# Fitting a minibinder to a ribosome-associated protein

The surface this binder covers is largely helical and rich in arginine and lysine, with exposed phenylalanines and leucines among the charges. It belongs to the target, an HPF/RaiA family ribosome-associated protein from Neiella.

Target sequence: MLIVLQSAGAPLTPSLEDYIRRRINFSLARFSNEVRKIKVRVSDTAGAGGSYVKRCLIKVSLKNNADVTIEDVQDKAVLAVDRAAHRAKKTLLRRLTQRRRKNRFQGSRFSHSAA

The 94-residue starting binder: SELEAIENYEFGPYSPETVRFMLRDLEIFAEYRRTGDIDAWLERLLALEDAAEESVLREYDEYPDPEWMREIVYIYRKGDAEAAIAAARRPLAQ

The predicted pose of the binder on its target:
Amino acid sequence: MLIVLQSAGAPLTPSLEDYIRRRINFSLARFSNEVRKIKVRVSDTAGAGGSYVKRCLIKVSLKNNADVTIEDVQDKAVLAVDRAAHRAKKTLLRRLTQRRRKNRFQGSRFSHSAA
Amino acid sequence: SELEAIENYEFGPYSPETVRFMLRDLEIFAEYRRTGDIDAWLERLLALEDAAEESVLREYDEYPDPEWMREIVYIYRKGDAEAAIAAARRPLAQ
């Protein structure tokens, strides 16, 4: 499973890079047969009133489906990564389950034909 | 039962509800590894996550060292409950 880490603004520290890789593997490695690539981008962004917030964008490229894209914004980079990974896992799980349900349902499409 | 004993035992920052979720998550994945039944796995995992409180999902998914928690549960499932409890004892739980 290929994981690509990016930053906008300050470079990722080695410790944050390691954390992101462990977190992504924990959340998504079980789905690696369905995943072609995972891109994680961390950036700084301005909040209301000039406050500092962190943005984490996770894009999961799937082998046989549209990409899953999650963005999460928190006051700390680790928290933004954690929540984005959690939401990406949930979205991926729902996407894969719905696709497999659709395939089973389409295999019985005679029940939907206008007789 | 051993599951009731582990649920009543303090696991660092994890709640008993989170430990219960973790054990179930590992059980359904181990069954998938044994049977190859991806449909059963995906359906059971989705049902487990949909039934769980958001605080449980965050605690499990946001733990900084998730491999440590999976290792503890794996040792417990192998029937070495004393080793699993000893490994789960951490500075945060003393």
């Amino acid at each position: 499973m290929l994981i690509v880490l990016q930053s906008a603004g300050a470079p990722l520290t080695p410790s944050l890079e390691d954390y992101i890789r462990r977190r992504i593997n924990f959340s998504l490695a079980r789905f690696s047969n369905e995943v072609r690539k995972i891109k994680v981008r961390v950036s700084d962004t301005a909040g209301a009133g000039g406050s500092y917030v962190k943005r984490c964008l996770i894009k999961v490229s799937l082998k046989n489906n549209a990409d899953v894209t999650i963005e999460d914004v928190q006051d700390k980079a680790v928290l933004a990564v954690d929540r984005a990974a959690h939401r990406a896992k949930k979205t991926l799980l729902r996407r894969l389950t719905q696709r497999r349900r659709k395939n089973r349902f389409q295999g019985s499409r005679f029940s939907h034909s206008a007789a | 039962s051993e599951l009731e004993a582990i649920e009543n035992y303090e696991f660092g920052p994890y709640s008993p509800e989170t430990v219960r979720f973790m054990l179930r998550d590992l059980e359904i994945f181990a069954e998938y590894r044994r049977t190859g039944d991806i449909d059963a796995w995906l359906e059971r995992l989705l049902a487990l996550e949909d039934a769980a409180e958001e605080s449980v999902l965050r605690e499990y998914d946001e733990y900084p060292d998730p491999e440590w928690m999976r290792e503890i549960v794996y040792i417990y499932r192998k029937g070495d409950a004393e080793a699993a409890i000893a490994a789960a004892r951490r500075p945060l739980a003393q």

Every structure and outcome here is computed, and none has experimental support. Each candidate mutates the incumbent, the best binder so far, and is compared with it.

## 1. p.Asp39Ser

Binder Asp39, in helix 3, forms salt bridges with target Arg100 and Arg104. Is predicted binding better with serine?

No, it is far worse. No reliable complex emerges, probably because a neutral hydroxyl cannot replace a carboxylate between two arginines.

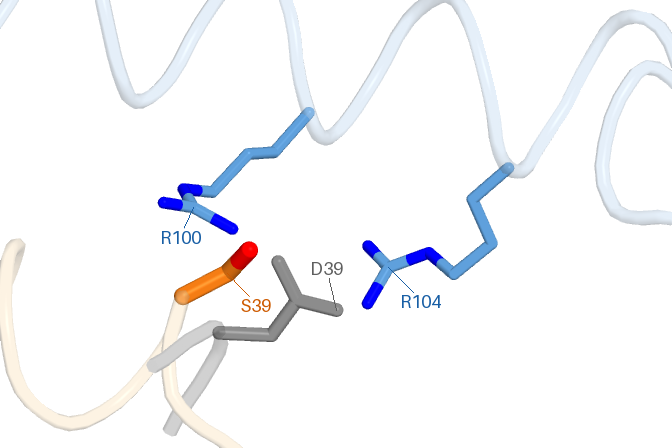
p.Asp39Ser beside target Arg100 and Arg104, with the old side chain gray, the new one orange and target residues blue. The close-ups each come from a single predicted structure, whose polar contacts are dashed; a bond that most other predictions lack is treated as absent in the text.

## 2. p.Asp39Tyr

The same bridging aspartate becomes tyrosine. Is this a tighter or looser predicted binder than the incumbent?

Much looser, with an uncertain pose. Small and large neutral replacements both fare poorly, suggesting that the charge matters.

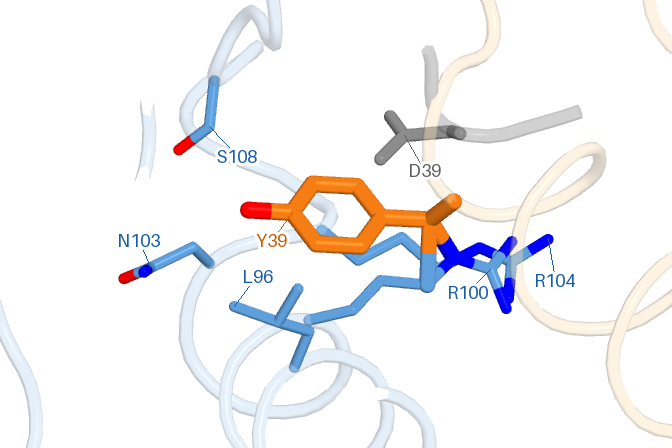
p.Asp39Tyr near target Leu96, Arg100 and Arg104.

## 3. p.Glu62Asp

Binder Glu62, in helix 4, only grazes target Arg23, Leu79 and Asp82. What does shortening it do to predicted binding strength?

It decreases, and the binder's placement becomes doubtful. Such faint contacts do not explain why.

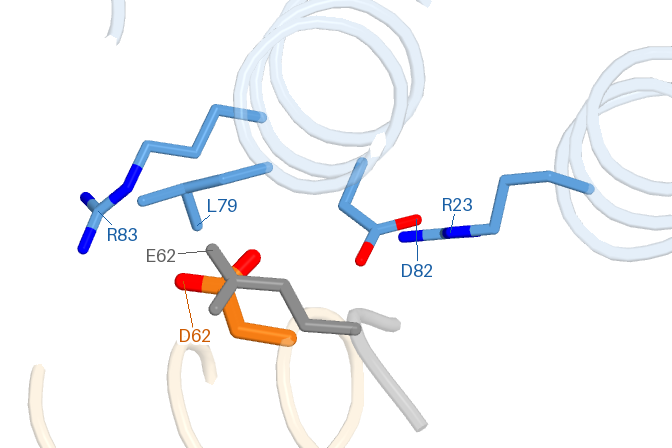
p.Glu62Asp near target Arg23, Leu79, Asp82 and Arg83.

## 4. p.Glu43Asp/p.Leu46Val/p.Pro64Tyr

Binder Glu43 pairs with target Arg101, Leu46 rests on target Leu93 and Thr97, and loop residue Pro64 makes a backbone hydrogen bond to target Arg22. Tighter or looser in the prediction?

Far looser, with no dependable pose. The shortened helix 3 side chains may fall short of their partners, but no mutation can be singled out.

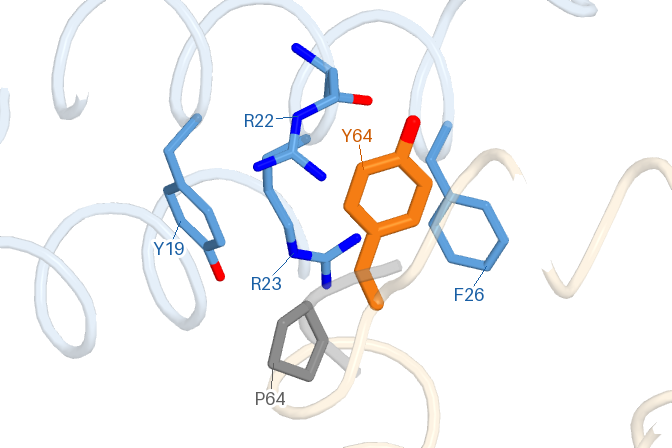
p.Pro64Tyr, overlaid on the earlier pose, near target Tyr19, Arg22, Arg23 and Phe26.

## 5. p.Leu57Phe

Binder Leu57, in helix 4, brushes target His86 and Lys90. Does phenylalanine improve modelled binding?

No, it is much worse, and no convincing complex forms. The rigid ring may not fit, though the contacts leave this open.

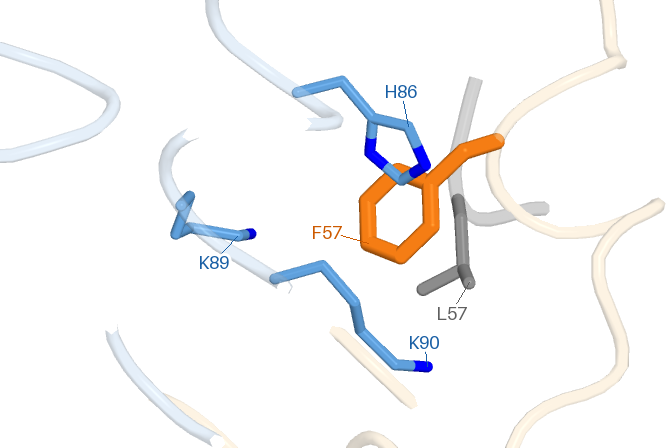
p.Leu57Phe, overlaid on the earlier pose, near target His86, Lys89 and Lys90.

## 6. p.Glu49Gln

Binder Glu49, in helix 3, pairs with target Lys89 and lies against Leu93. Should we expect glutamine to bind more tightly or loosely than the incumbent?

Far more loosely, without a settled pose. Glutamine keeps the shape but drops the charge, which implicates the salt bridge.

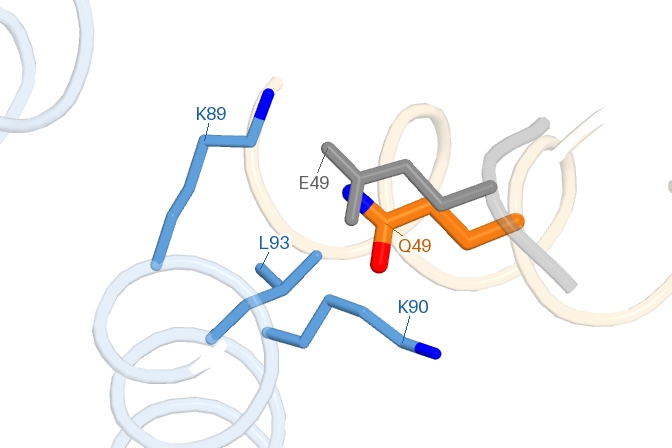
p.Glu49Gln near target Lys89, Lys90 and Leu93.

## 7. p.Glu62Tyr

Binder Glu62, at the fringe of target Arg23, Leu79 and Asp82, now becomes aromatic. How does computed binding strength respond?

It is about unchanged, so the incumbent stays. Tyr62 finds no lasting partner. Binder Asp61 gains a salt bridge with target Arg23, and binder Pro64 meets target Phe26, without evident benefit.

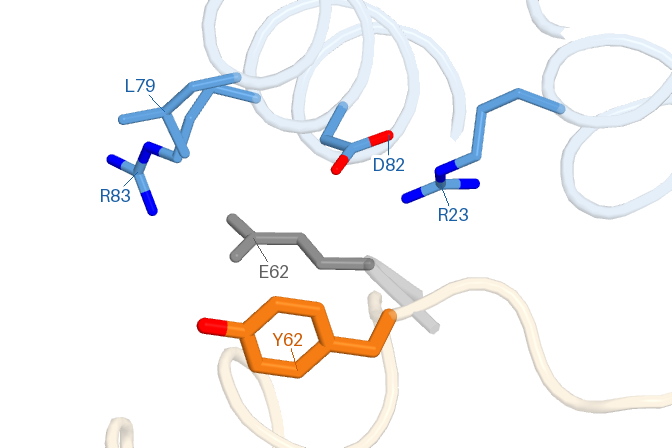
p.Glu62Tyr near target Arg23, Leu79, Asp82 and Arg83.

## 8. p.Phe29Tyr

Binder Phe29, in helix 2, leans on target Arg30. Is predicted binding tighter or looser with an added hydroxyl?

Neither, really, and Phe29 stays. Tyrosine makes the same contact, so the hydroxyl seems to add little.

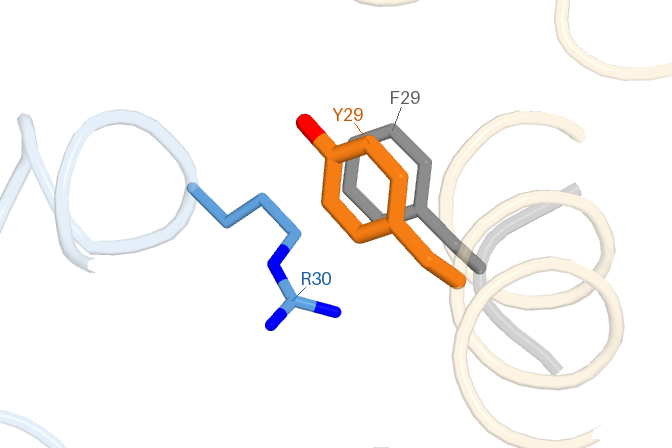
p.Phe29Tyr beside target Arg30.

## 9. p.Arg70Glu

Binder Arg70, in helix 5, hardly reaches target Phe26. Is predicted binding better with the charge reversed?

Yes, far better, and this becomes the incumbent. Glu70 packs against target Arg22 and forms a salt bridge with it, plausibly turning repulsion into attraction. The pose shifts too: binder Glu62 now engages target Arg23 and His86, and binder Ile38 meets target Glu34.

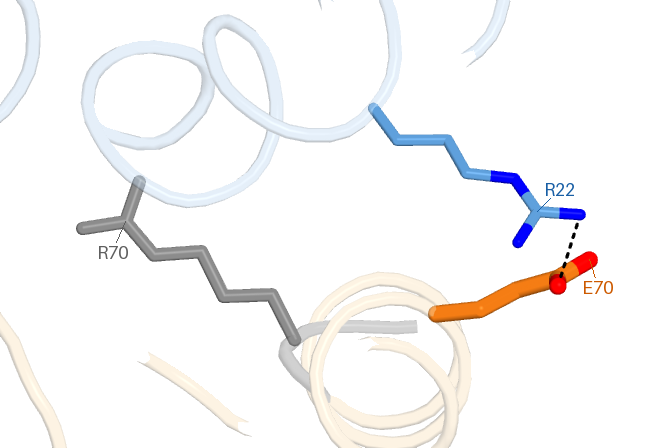
p.Arg70Glu beside target Arg22, with the old binder overlaid on the new pose.

## 10. p.Met69Glu

Next door, binder Met69 nestles among target Tyr19, Arg22, Arg23 and Phe26. Is the glutamate variant modelled as tighter or looser than the incumbent?

Much looser. Glu69 bridges to both arginines but loses Tyr19, and contacts elsewhere disappear. Nonpolar packing apparently outweighs extra charge pairs here.

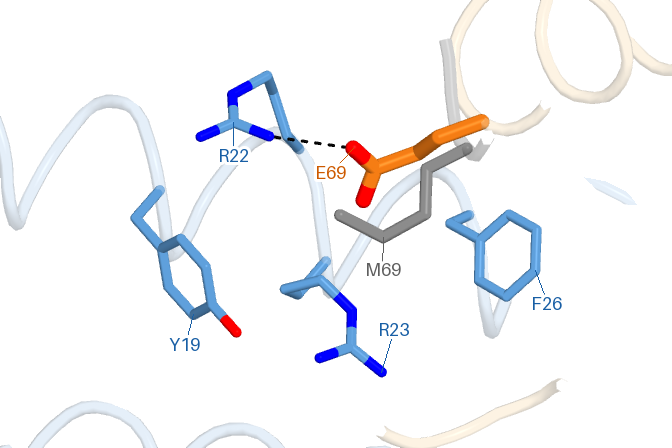
p.Met69Glu among target Tyr19, Arg22, Arg23 and Phe26.

## 11. p.Leu45Val

Binder Leu45, in helix 3, touches target Phe31 and Leu93. What happens to predicted binding strength with valine?

It falls sharply, leaving the pose unresolved. Valine is shorter and less suited to helices, so it may underfill this hydrophobic patch.

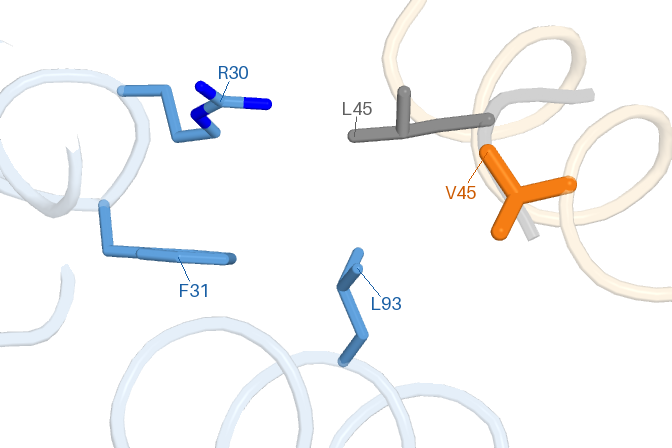
p.Leu45Val near target Arg30, Phe31 and Leu93.

## 12. p.Phe29His

Binder Phe29 still rests on target Arg30. Tighter or looser computed binding with histidine?

Neither, and the incumbent stands. His29 has no persistent contact and binder Ile38 leaves target Glu34, suggesting that both interactions are dispensable.

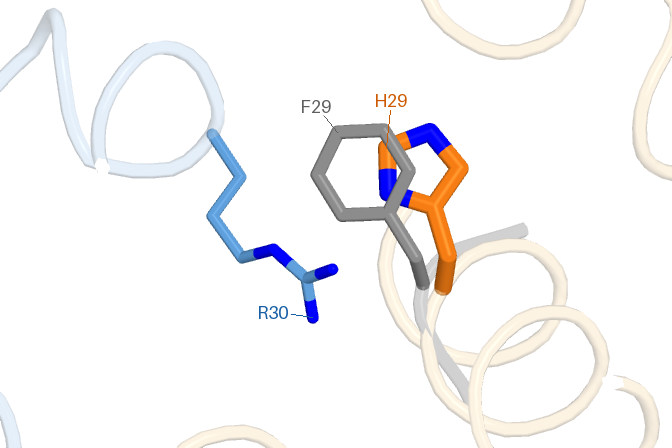
p.Phe29His near target Arg30.

## 13. p.Glu62Phe

Binder Glu62 now pairs with target Arg83, packs on His86 and makes a backbone hydrogen bond to Arg23. Is predicted binding better with phenylalanine?

No, far worse. The pose moves and Phe62 merely skims target Asp82. Binder Ile6 reaches target Tyr19 and Val78, but binder Tyr63, Pro64 and Met69 each lose a contact, so the cost may lie in the rearrangement.

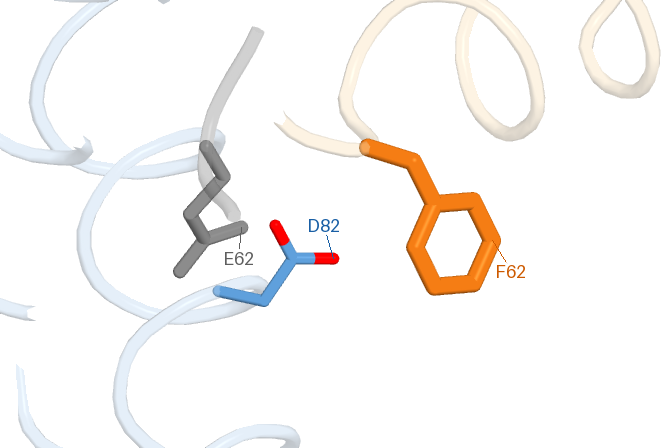
p.Glu62Phe near target Asp82, with the old binder overlaid on the new pose.

## 14. p.Ile38Phe/p.Pro64Leu/p.Glu70Gln

Binder Ile38 touches target Glu34 and Arg100, Pro64 touches target Arg23 and Phe26, and Glu70 pairs with target Arg22. Against the incumbent, is predicted binding tighter or looser?

Far looser. Phe38 keeps both partners, Leu64 keeps only Phe26, and Gln70 loses the salt bridge. Binder Tyr76 also releases target Arg30, while binder Arg58 approaches the like-charged target Arg83. Any of these could contribute.

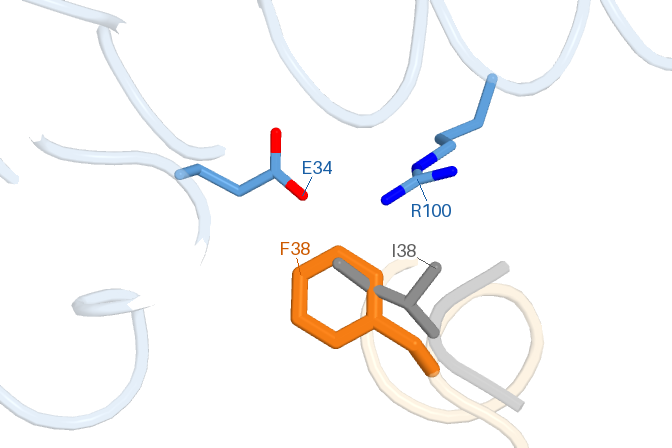
p.Ile38Phe beside target Glu34 and Arg100.

## 15. p.Trp41Tyr/p.Glu62Tyr/p.Val73Tyr

Binder Trp41 covers target Arg30 and Phe31, Glu62 engages target Arg23, Arg83 and His86, and Val73 meets target Asn25 and Phe26. How do three tyrosines affect modelled binding strength?

It drops steeply, with no trustworthy pose. Lost tryptophan surface or crowding at position 73 could be responsible, but the effects are inseparable.

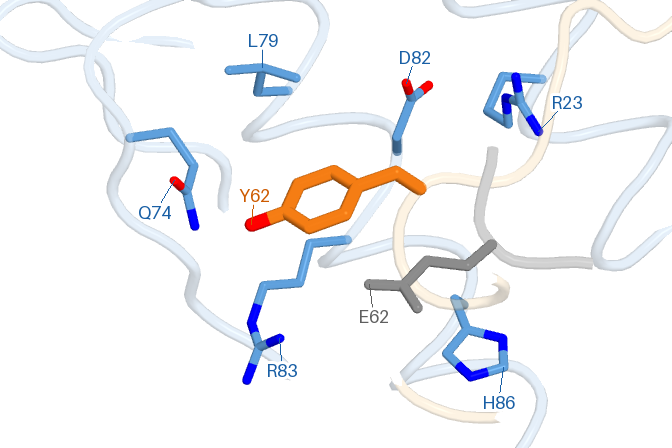
p.Glu62Tyr near target Arg23, Asp82, Arg83 and His86.

## 16. p.Glu43Lys/p.Leu46Asp/p.Ile72Leu

Binder Glu43 pairs with target Arg101, Leu46 lies on target Leu93 and Thr97, and Ile72 touches target Phe26. Tighter or looser in the model?

Much looser, and the binder cannot be placed with confidence. Lysine facing arginine and aspartate facing leucine both look unfavorable, though neither is tested alone.

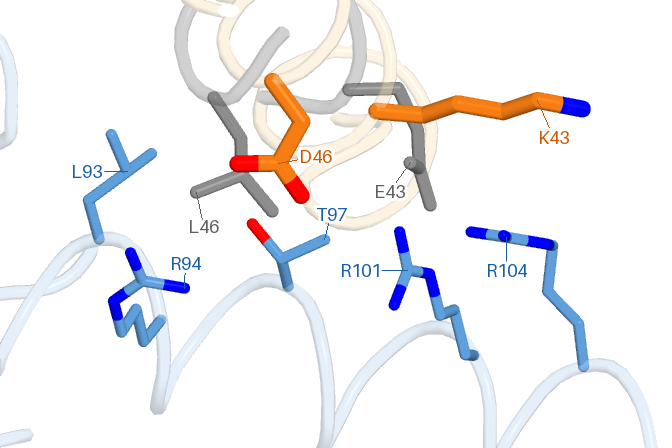
p.Leu46Asp and p.Glu43Lys, overlaid on the earlier pose, near target Leu93, Thr97 and Arg101.

## 17. p.Leu42Tyr/p.Glu43Gly/p.Leu45Val

In helix 3, binder Leu42 contacts target Phe31, Leu96 and Arg100, Glu43 pairs with target Arg101, and Leu45 meets target Phe31 and Leu93. Is predicted binding better?

No, it is worse. Tyr42 packs broadly and hydrogen-bonds to the backbone of target Arg30, but Gly43 forfeits the salt bridge, and binder Val45 and Trp41 lose target Phe31. The gains apparently cannot cover the losses.

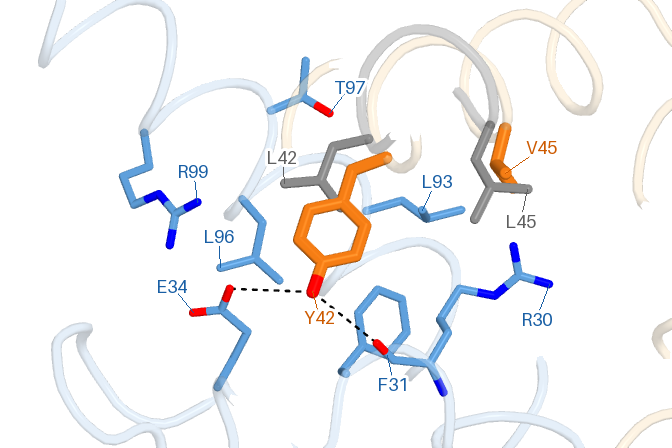
p.Leu42Tyr and p.Leu45Val near target Arg30, Phe31, Leu93 and Leu96.

## 18. p.Asp25Glu/p.Glu62Phe/p.Glu71Leu

Binder Asp25 pairs with target Arg30, Glu62 engages target Arg23, Arg83 and His86, and Glu71 has no stable target contact. Is this candidate predicted to be tighter or looser than the incumbent?

Tighter, and all three mutations are kept. Glu25 preserves the bridge, Phe62 packs against Arg83 and His86, and Leu71 has no regular partner. Binder Glu49 and Asp50 gain target Lys90, and binder Leu57 gains His86, while a few other contacts lapse. Since p.Glu62Phe alone fared far worse, its effect seems to depend on its companions, and no single mutation earns the credit.

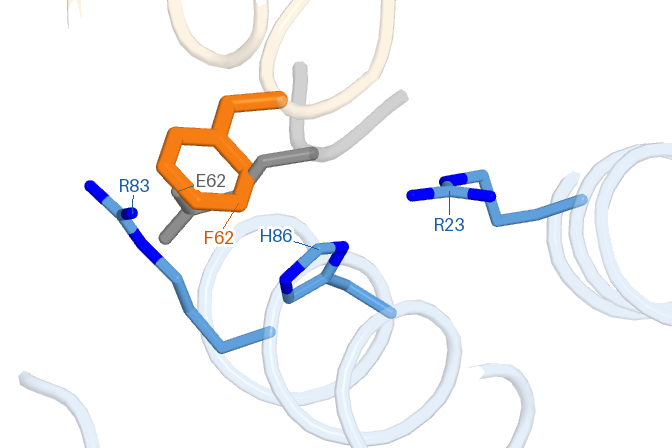
p.Glu62Phe near target Arg23, Arg83 and His86.

## What this target wants

The best design overall is candidate 18, p.Asp25Glu/p.Glu62Phe/p.Arg70Glu/p.Glu71Leu, with a confidently modelled interface and far better predicted binding than the start.

Its sequence: SELEAIENYEFGPYSPETVRFMLRELEIFAEYRRTGDIDAWLERLLALEDAAEESVLREYDFYPDPEWMELIVYIYRKGDAEAAIAAARRPLAQ

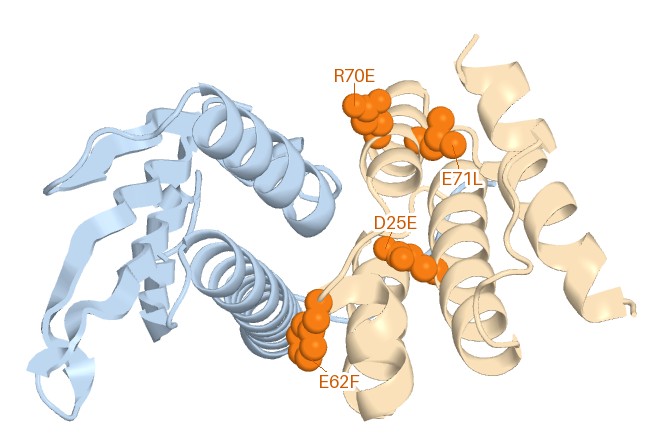
The final complex, with the target pale blue, the binder pale orange and mutated side chains as orange spheres.

The predictions favor acids facing the target's basic residues. The clearest cases are binder Asp39, against target Arg100 and Arg104, and Glu49, against target Lys89. Binder Glu25, Glu43, Asp50 and Asp61 add further salt bridges. Glutamate is also favored over arginine at binder position 70, although its bridge to target Arg22 is not evident in the final model.

Between the charges, the predictions favor substantial nonpolar side chains: binder Trp41, Leu42, Leu45 and Leu46 over target Phe31, Leu93 and Leu96, and binder Met69, Tyr60, Pro64 and Ile72 around target Phe26. Binder position 29 tolerates different rings, while position 62 depends on context.

The models argue against neutralizing binder positions 39 or 49, shortening Leu45, enlarging Leu57 to phenylalanine, or trading Met69's packing for an acid, even with arginines within reach.